# Fitting a minibinder to a dihydroneopterin aldolase/epimerase

The surface covered by this binder is a helical stretch of the target and the loops beside it, where acidic side chains lie among nonpolar ones. The target is a dihydroneopterin aldolase/epimerase domain-containing protein from a Rhodospirillaceae bacterium, and the binder is a 78-residue miniprotein that faces it with two helices.

Target sequence: MVCSSKVTIKDLSLEADIGSCNSKDNMQLVHLLDLSLVIDPSLVLIKNDGMELVFDYDPLIAKILQLSGECHYDTQERLLTRIIHACAGHAEIQRVTVNLRKTPVVNDGFLGLEVTVDNKYLDELRLAS

Starting binder: RRVELDTENPRVRERAQELLAIAPEGEPERQVAILERIARYLARRFLRRDGDITRALFRIRVVDDDGEVVDRVNVEVQ

Predicted starting complex, target first:
Amino acid sequence: MVCSSKVTIKDLSLEADIGSCNSKDNMQLVHLLDLSLVIDPSLVLIKNDGMELVFDYDPLIAKILQLSGECHYDTQERLLTRIIHACAGHAEIQRVTVNLRKTPVVNDGFLGLEVTVDNKYLDELRLAS
Amino acid sequence: RRVELDTENPRVRERAQELLAIAPEGEPERQVAILERIARYLARRFLRRDGDITRALFRIRVVDDDGEVVDRVNVEVQ
Repeated sequence: MVCSSKVTIKDLSLEADIGSCNSKDNMQLVHLLDLSLVIDPSLVLIKNDGMELVFDYDPLIAKILQLSGECHYDTQERLLTRIIHACAGHAEIQRVTVNLRKTPVVNDGFLGLEVTVDNKYLDELRLAS
Repeated sequence: RRVELDTENPRVRERAQELLAIAPEGEPERQVAILERIARYLARRFLRRDGDITRALFRIRVVDDDGEVVDRVNVEVQ
């Protein structure tokens, strides 16, 4: 039997400074992040109630908020890459799916990037650090 | 930089200080904005998770290397 579990964050608003804007128009662009972190089911299916028994994702969220606001990014790809690297700093994470997108684009649409990296890619990042 | 927290719950205070001690990089206005956003995230987490906490107030003072206060931001969530 296969048991899997993940931590998900959806529609996290990032106040990120991304892209080259030569337009003088003020655009109310919002950058949104979806994050899916595959973790061991033992960190979700706990027998007692305690914060020490689960994956503590608050430091990761704080780091992502720091990364998004600390500088200008020419591309969404650069911020997305830094978010993946931040996830690799947490050994509990076995697979990451990151979706970074902006809205509105063409009416109320979204334009963005989604990438999934597995444990092999994450382990390579961990060794390189 | 030094961050001060005003709350009755000692776990909230200790936790916030751990997460706000992440040293933001970049220009001073970006650093203040980052700290405010992290504080708002924490406030919402504690208010939603712990029904005994009905108000979260974080006082952010940014102090330079000479000990002078260069910015003050209050974050309040109810």

All structures and outcomes here are computational predictions, not experimental measurements. Every substitution is made in the binder, and each design is compared with the working design, the best one so far, beginning with the starting sequence.

## Design 1: R11E, L19W, E25D and G26F

On the binder's first helix, Arg11 has no steady partner, Leu19 rests against the target's Asp58 and Pro59, and Glu25 sits near the like-charged target Glu70. Gly26, in the following loop, grazes that same glutamate.

The design scores far below the start and has no reliable placement on the target. Two large aromatic rings may crowd the interface, but any of the substitutions could be responsible.

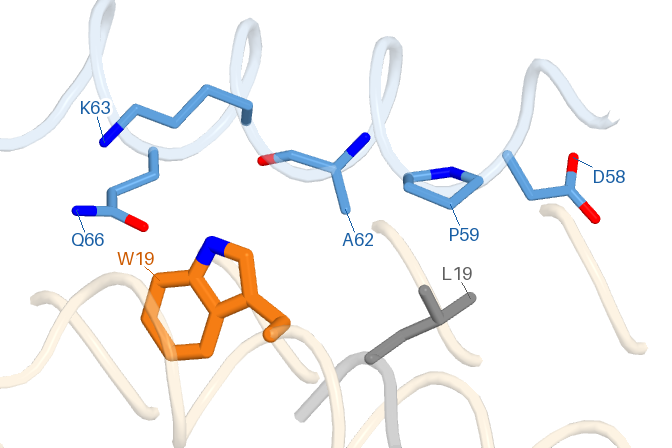
L19W, overlaid on the earlier pose, near target Asp58, Pro59 and Ala62, with the old side chain gray, the new one orange and target residues blue. Each close-up shows one of several predicted models, with close polar atoms joined by dashes; the text follows the consensus of the predictions, so the two can differ.

## Design 2: Y41H and R45M

Both positions lie on the second helix. Tyr41 hydrogen-bonds to the target's Asp58 and leans on Ile61 and Leu65, while Arg45 forms a salt bridge with Asp58 and lies along target Tyr57, hydrogen-bonding to it.

In silico, the pair underperforms badly, and its binding mode is uncertain. Histidine is shorter than tyrosine and methionine is uncharged, so Asp58 may lose both partners.

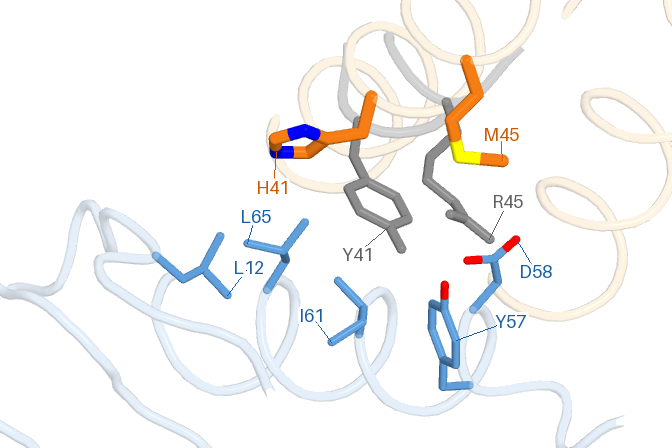
Y41H and R45M, overlaid on the earlier pose, with target Tyr57, Asp58, Ile61 and Leu65.

## Design 3: R30V and R45V

Arg30, early in the second helix, pairs with the target's Asp17 and touches Glu70 and Cys71. Arg45 engages target Tyr57 and Asp58.

This design falls far below the start, with no dependable pose. Valine has neither arginine's reach nor its charge, which probably costs salt bridges at both ends of the helix.

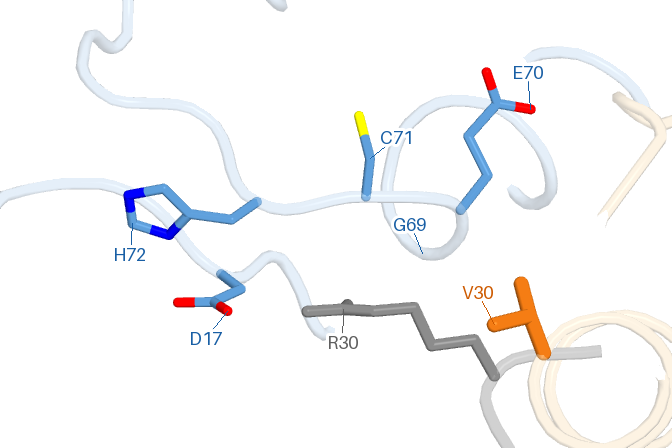
R30V, overlaid on the earlier pose, near target Asp17, Glu70 and Cys71.

## Design 4: I34T and R37L

Midway along the second helix, Ile34 covers the target's Gln66, Gly69 and Glu70. Arg37 hydrogen-bonds to the backbone of target Ser13 and lies against Glu15.

The result scores below the start, and its contacts cannot be read with confidence. Threonine offers less nonpolar surface and leucine cannot make the hydrogen bond, so either could contribute.

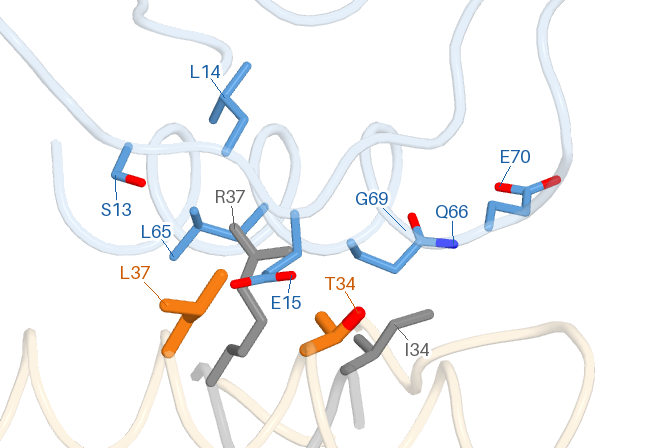
R37L and I34T with target Ser13, Glu15, Gln66, Gly69 and Glu70.

## Design 5: R30P and Y41D

These substitutions replace the arginine paired with target Asp17 and the tyrosine bonded to target Asp58.

The design underperforms by a wide margin and finds no convincing position. Aspartate at 41 would bring a negative charge close to Asp58, a likely source of repulsion, and proline cannot keep the salt bridge.

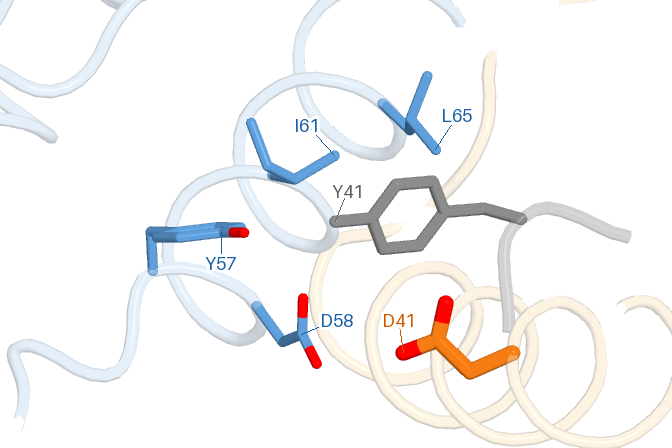
Y41D, overlaid on the earlier pose, with target Tyr57, Asp58, Ile61 and Leu65.

## Design 6: I34F and R49S

Ile34 sits against the target helix around Gly69. Arg49, at the far end of the binder's second helix, touches target Met51.

Together the substitutions score below the start, leaving the pose in doubt. A rigid ring may fit poorly where isoleucine lies close to the target backbone, and serine is probably too short to reach Met51.

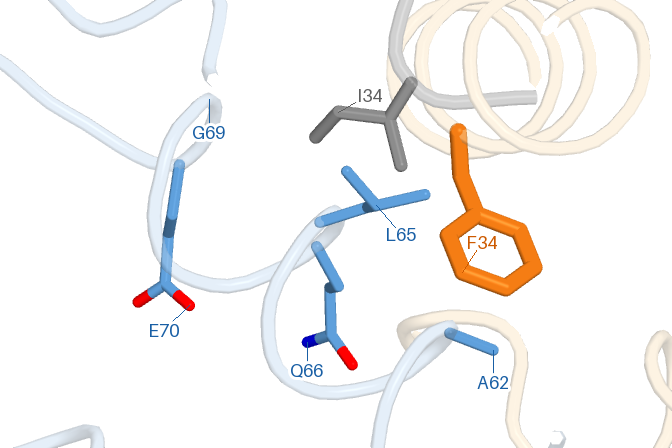
I34F beside target Leu65, Gln66, Gly69 and Glu70.

## Design 7: I38T and R49M

Ile38, on the second helix, nestles against the target's Ala62 and Leu65, and Arg49 meets target Met51.

This design underperforms heavily, with no trustworthy model of the complex. Threonine would put a hydroxyl into a nonpolar contact, a plausible cost, though R49M is not tested separately.

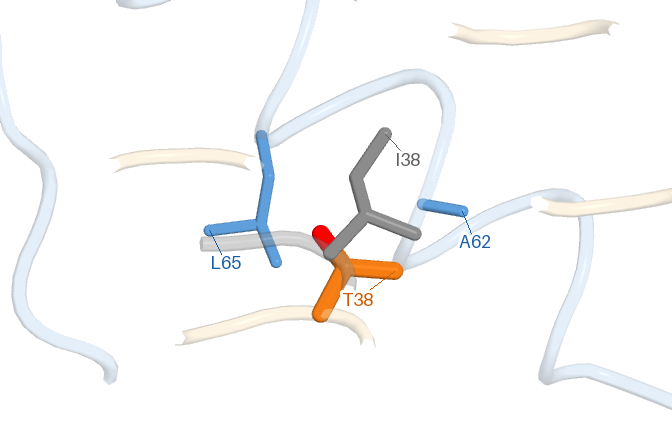
I38T facing target Ala62 and Leu65.

## Design 8: G26R and Y41L

The loop residue Gly26 only brushes target Glu70, whereas Tyr41 spans target Asp58, Ile61 and Leu65.

The design lands far below the start, and where it sits is unclear. Leucine keeps nonpolar character but gives up the ring and hydroxyl. Losing glycine's flexibility could also strain the loop.

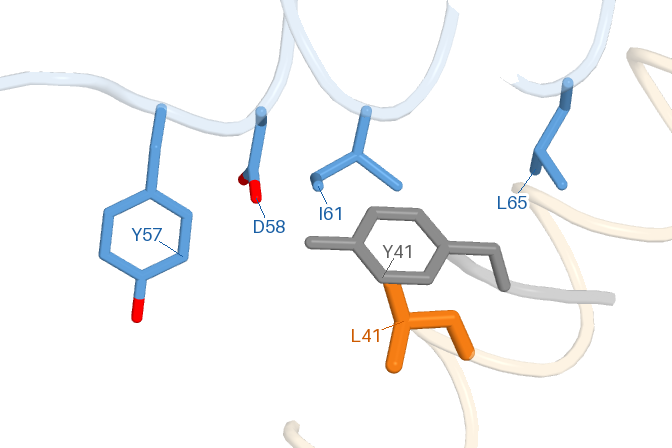
Y41L, overlaid on the earlier pose, with target Asp58, Ile61 and Leu65.

## Design 9: I22H, R37L, I38T and Y41H

Ile22, on the first helix, lightly touches the target's Pro59, Ala62, Lys63 and Gln66. Arg37, Ile38 and Tyr41 reach target residues that include Ser13, Ala62 and Asp58, respectively.

The combination scores far below the start and yields no settled pose. Making both isoleucines more polar may erode the nonpolar center of the interface, but individual effects cannot be separated.

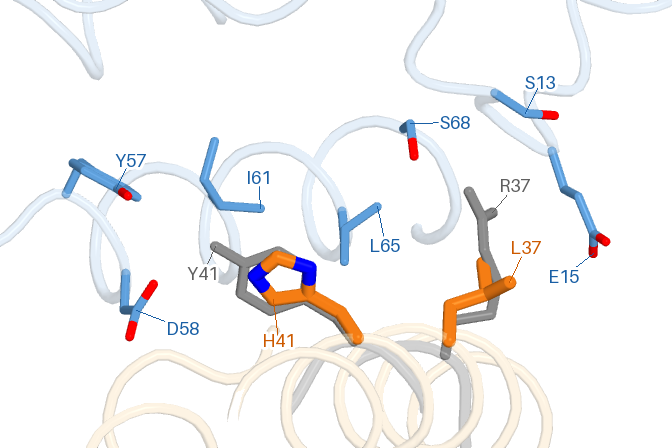
Y41H and R37L, overlaid on the earlier pose, with target Ser13, Glu15, Asp58 and Leu65.

## Design 10: L19Y and I34T

Leu19 contacts the target's Asp58 and Pro59, and Ile34 lies farther along the same target helix, by Gln66 and Gly69.

The pair underperforms the start, without a secure placement. Tyrosine may be too bulky at 19, or threonine too small and polar at 34.

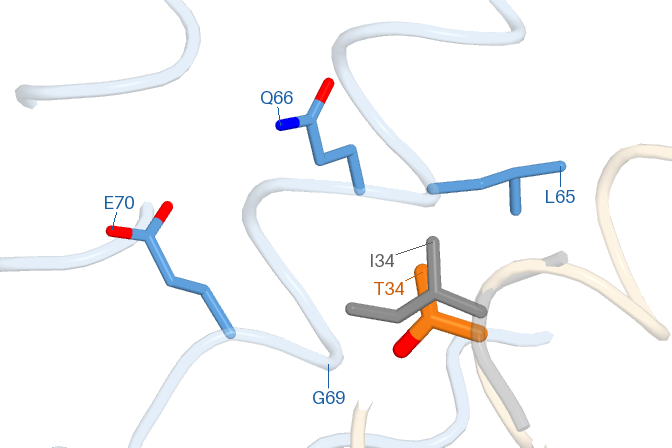
I34T near target Gln66, Gly69 and Glu70.

## Design 11: R11N, R15K, R30Q and I38Y

Arg11 makes no lasting contact, but its first-helix neighbor Arg15 forms a salt bridge with target Asp56. Arg30 pairs with target Asp17, and Ile38 fits against target Ala62 and Leu65.

This design scores far below the start, and its orientation is unresolved. Tyrosine could overfill the space at 38, while glutamine removes a charge that complements the acidic surface.

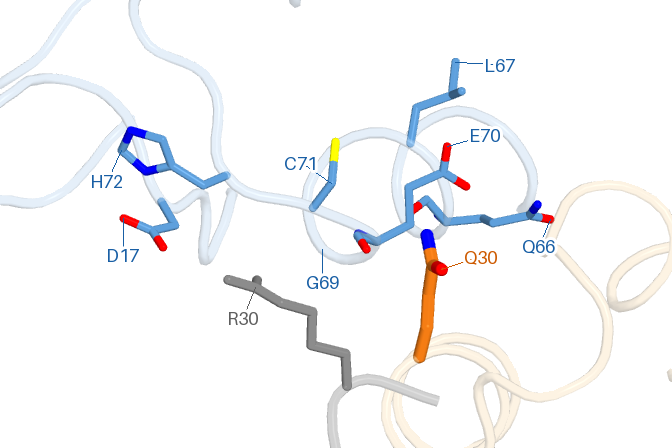
R30Q, overlaid on the earlier pose, near target Asp17, Glu70 and Cys71.

## Design 12: R15I and R37L

Arg15 pairs with the target's Asp56, and Arg37 reaches target Ser13 and Glu15.

With both replaced, the design underperforms sharply and cannot be positioned with confidence. Neither new side chain can make a polar contact, and losing the Asp56 salt bridge is one plausible cause.

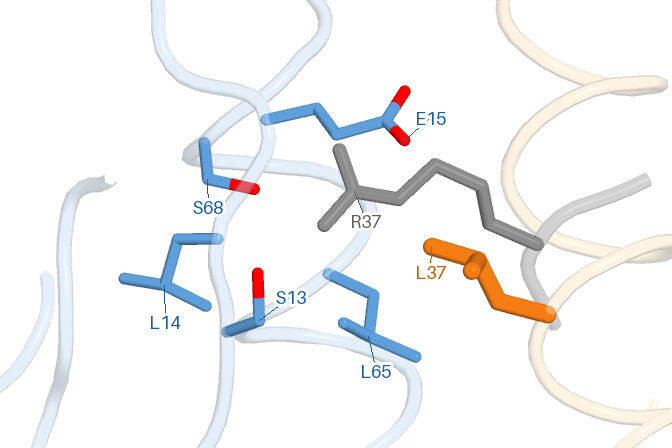
R37L, overlaid on the earlier pose, near target Ser13, Glu15 and Leu65.

## Design 13: R15K and Y41F

Arg15 and Tyr41 serve neighboring target aspartates, Asp56 and Asp58. The substitutions keep the positive charge of one and the ring of the other.

The design scores far below the start, and no reliable pose emerges. Phenylalanine lacks the hydroxyl and lysine offers fewer hydrogen-bonding geometries, so these aspartates may need precisely placed partners.

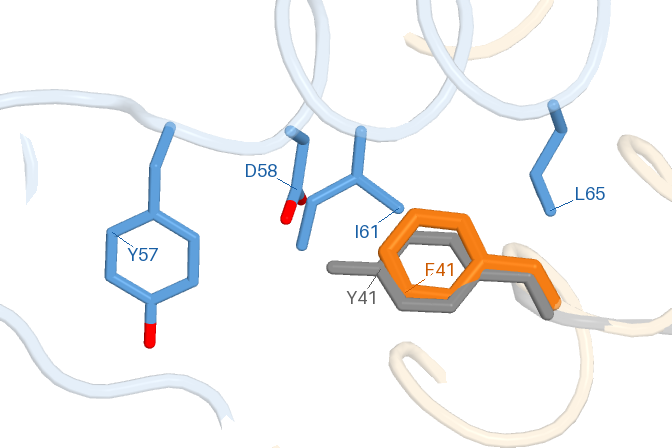
Y41F with target Tyr57, Asp58, Ile61 and Leu65.

## Design 14: R37M and R59N

Arg37 bonds to the target's Ser13 backbone and lies against Glu15. The binder's Arg59, on its second strand, has no steady target contact.

This design outperforms the start in silico and becomes the working design. Met37 gives up the hydrogen bond, keeps the Glu15 contact and adds target Leu65, while Asn59 finds no partner.

A flexible, unbranched side chain plausibly extends the nonpolar patch, although R59N may contribute. Leucine at 37 always came with other interface changes, so its poorer showing need not reflect leucine itself.

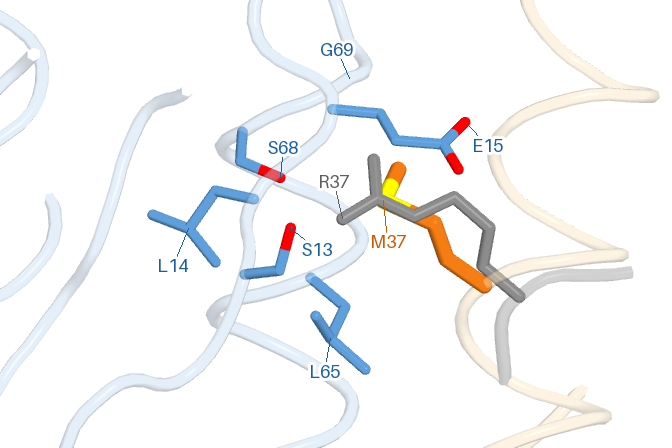
R37M with target Ser13, Glu15 and Leu65.

## Design 15: L19F and E27D

Leu19 rests on the target's Asp58 and Pro59, and the loop residue Glu27 skims target Glu70 and Cys71.

The pair scores far below the working design. Phe19 keeps leucine's contacts and adds target Ala62, while Asp27 has no steady contact. Touching more residues is evidently not enough. As with tryptophan and tyrosine, the ring may be too large here, though it is never tested alone.

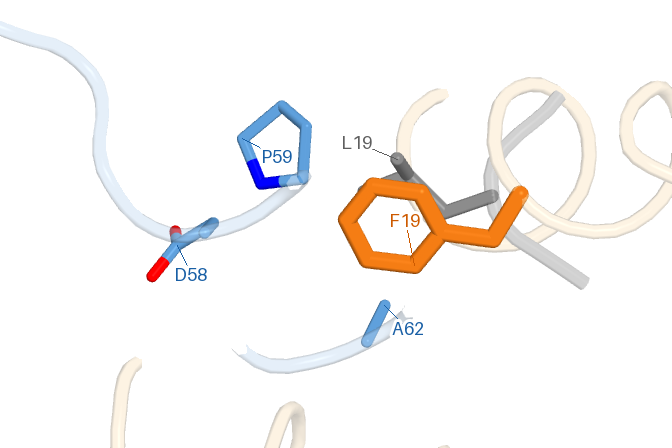
L19F against target Asp58, Pro59 and Ala62.

## Design 16: E25I and R45K

In the working design, Glu25 forms a salt bridge with the target's Lys63. Arg45 lies along target Tyr57 and pairs with Asp58.

The new design underperforms. Ile25 loses the salt bridge, and Lys45 still pairs with Asp58 but leaves Tyr57. Either loss could matter, and arginine's flat guanidinium group probably suits the aromatic neighbor better than lysine's amine.

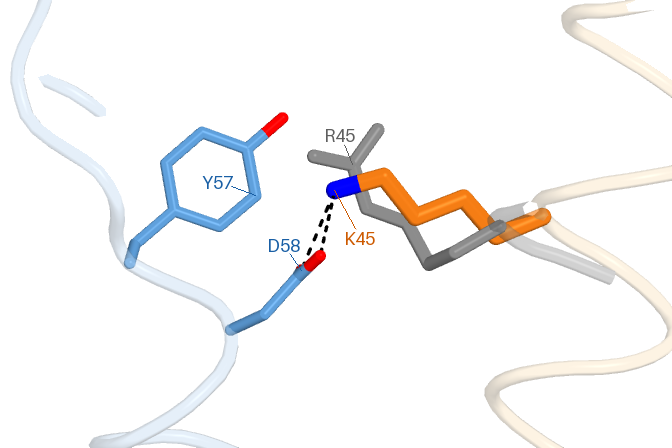
R45K with target Tyr57 and Asp58.

## Design 17: A23L and Y41F

Ala23, on the first helix, just reaches target Gln66. Tyr41 bonds to target Asp58 and covers Ile61 and Leu65.

The design scores below the working design, and the binder shifts. Leu23 meets target Ala62, Lys63 and Gln66, and Ile22 gains Pro59, but Phe41 retains only Ile61. Arg30 also loses target Asp17 and Cys71, and Ile34 loses Gly69. Added bulk, the missing hydroxyl or both may displace the second helix.

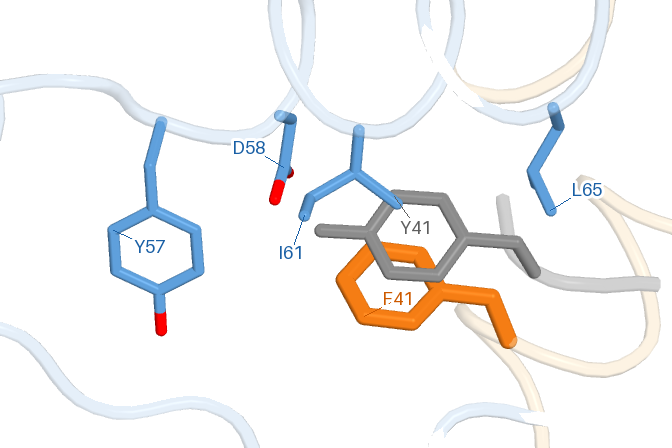
Y41F beside target Asp58, Ile61 and Leu65.

## Design 18: P24L and A33E

Neither Pro24, on the first helix, nor Ala33, on the second, touches the target steadily.

The pair outperforms the working design and replaces it. The new side chains make no steady contact either, but Ile22 settles onto target Pro59, and Arg30 trades its Asp17 salt bridge for a hydrogen bond to the target's Glu70 backbone. The effect seems indirect, perhaps because removing proline lets the end of the first helix adjust.

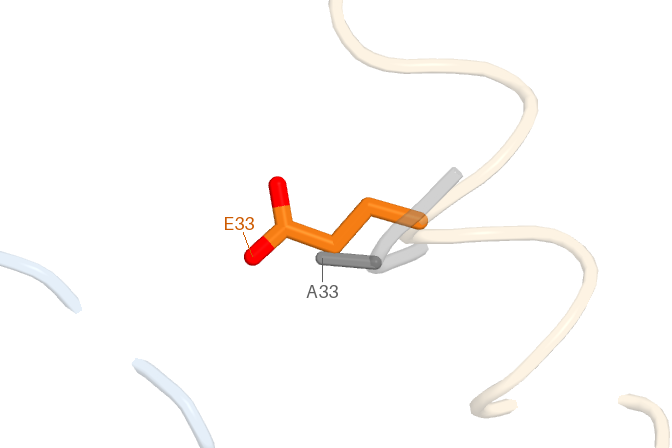
A33E, with no target residue close enough to be drawn.

## Design 19: E18A, L19I, R48A and G51P

Leu19 contacts the target's Asp58 and Pro59. The binder's Glu18 and Arg48, on the two helices, and Gly51, in a loop, have no steady target partners.

This design scores above the working design and is carried forward. Ile19 keeps only Pro59, and the other new residues remain without contacts, so the contacts do not explain the gain. Helix-friendly alanines and a stiffer loop might steady the binder.

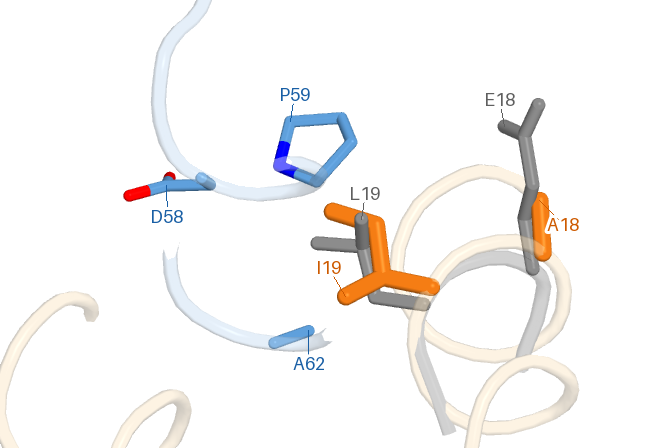
L19I and E18A near target Asp58, Pro59 and Ala62.

## What this target wants from a binder

Design 19 is the best overall, carrying E18A, L19I, P24L, A33E, R37M, R48A, G51P and R59N. It far outperforms the start in silico, and its interface is predicted with confidence.

Final binder: RRVELDTENPRVRERAQAILAIALEGEPERQVEILEMIARYLARRFLARDPDITRALFNIRVVDDDGEVVDRVNVEVQ

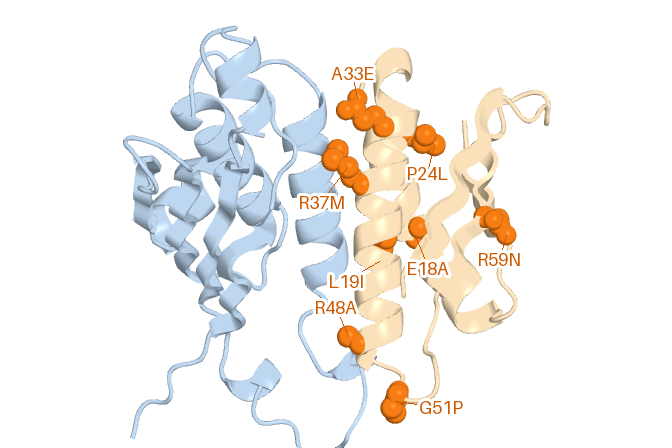
The final complex, with the target pale blue, the binder pale orange and side chains that differ from the start as orange spheres.

The predictions favor an aliphatic center. Binder isoleucines at 19, 22, 34 and 38 cover the target helix from Pro59 through Ala62 and Leu65 to Gly69, with Met37 alongside against target Glu15.

Around that center, they favor specific polar partners. Tyr41 hydrogen-bonds to the target's Asp58 while covering Ile61 and Leu65, and Arg45 engages both Asp58 and Tyr57. Arg15 pairs with target Asp56 and Asp58, Glu25 pairs with target Lys63, and Arg30 bonds to the target's Gly69 backbone.

Every design that replaces Arg15, Arg30, Tyr41 or Arg45 scores lower, as do those with aromatic rings at 19, 34 or 38, or threonine at 34 or 38. Because substitutions always come in groups, these are patterns rather than isolated effects. The predictions favor avoiding such changes, keeping the center compact and nonpolar, and exploring positions just outside the interface.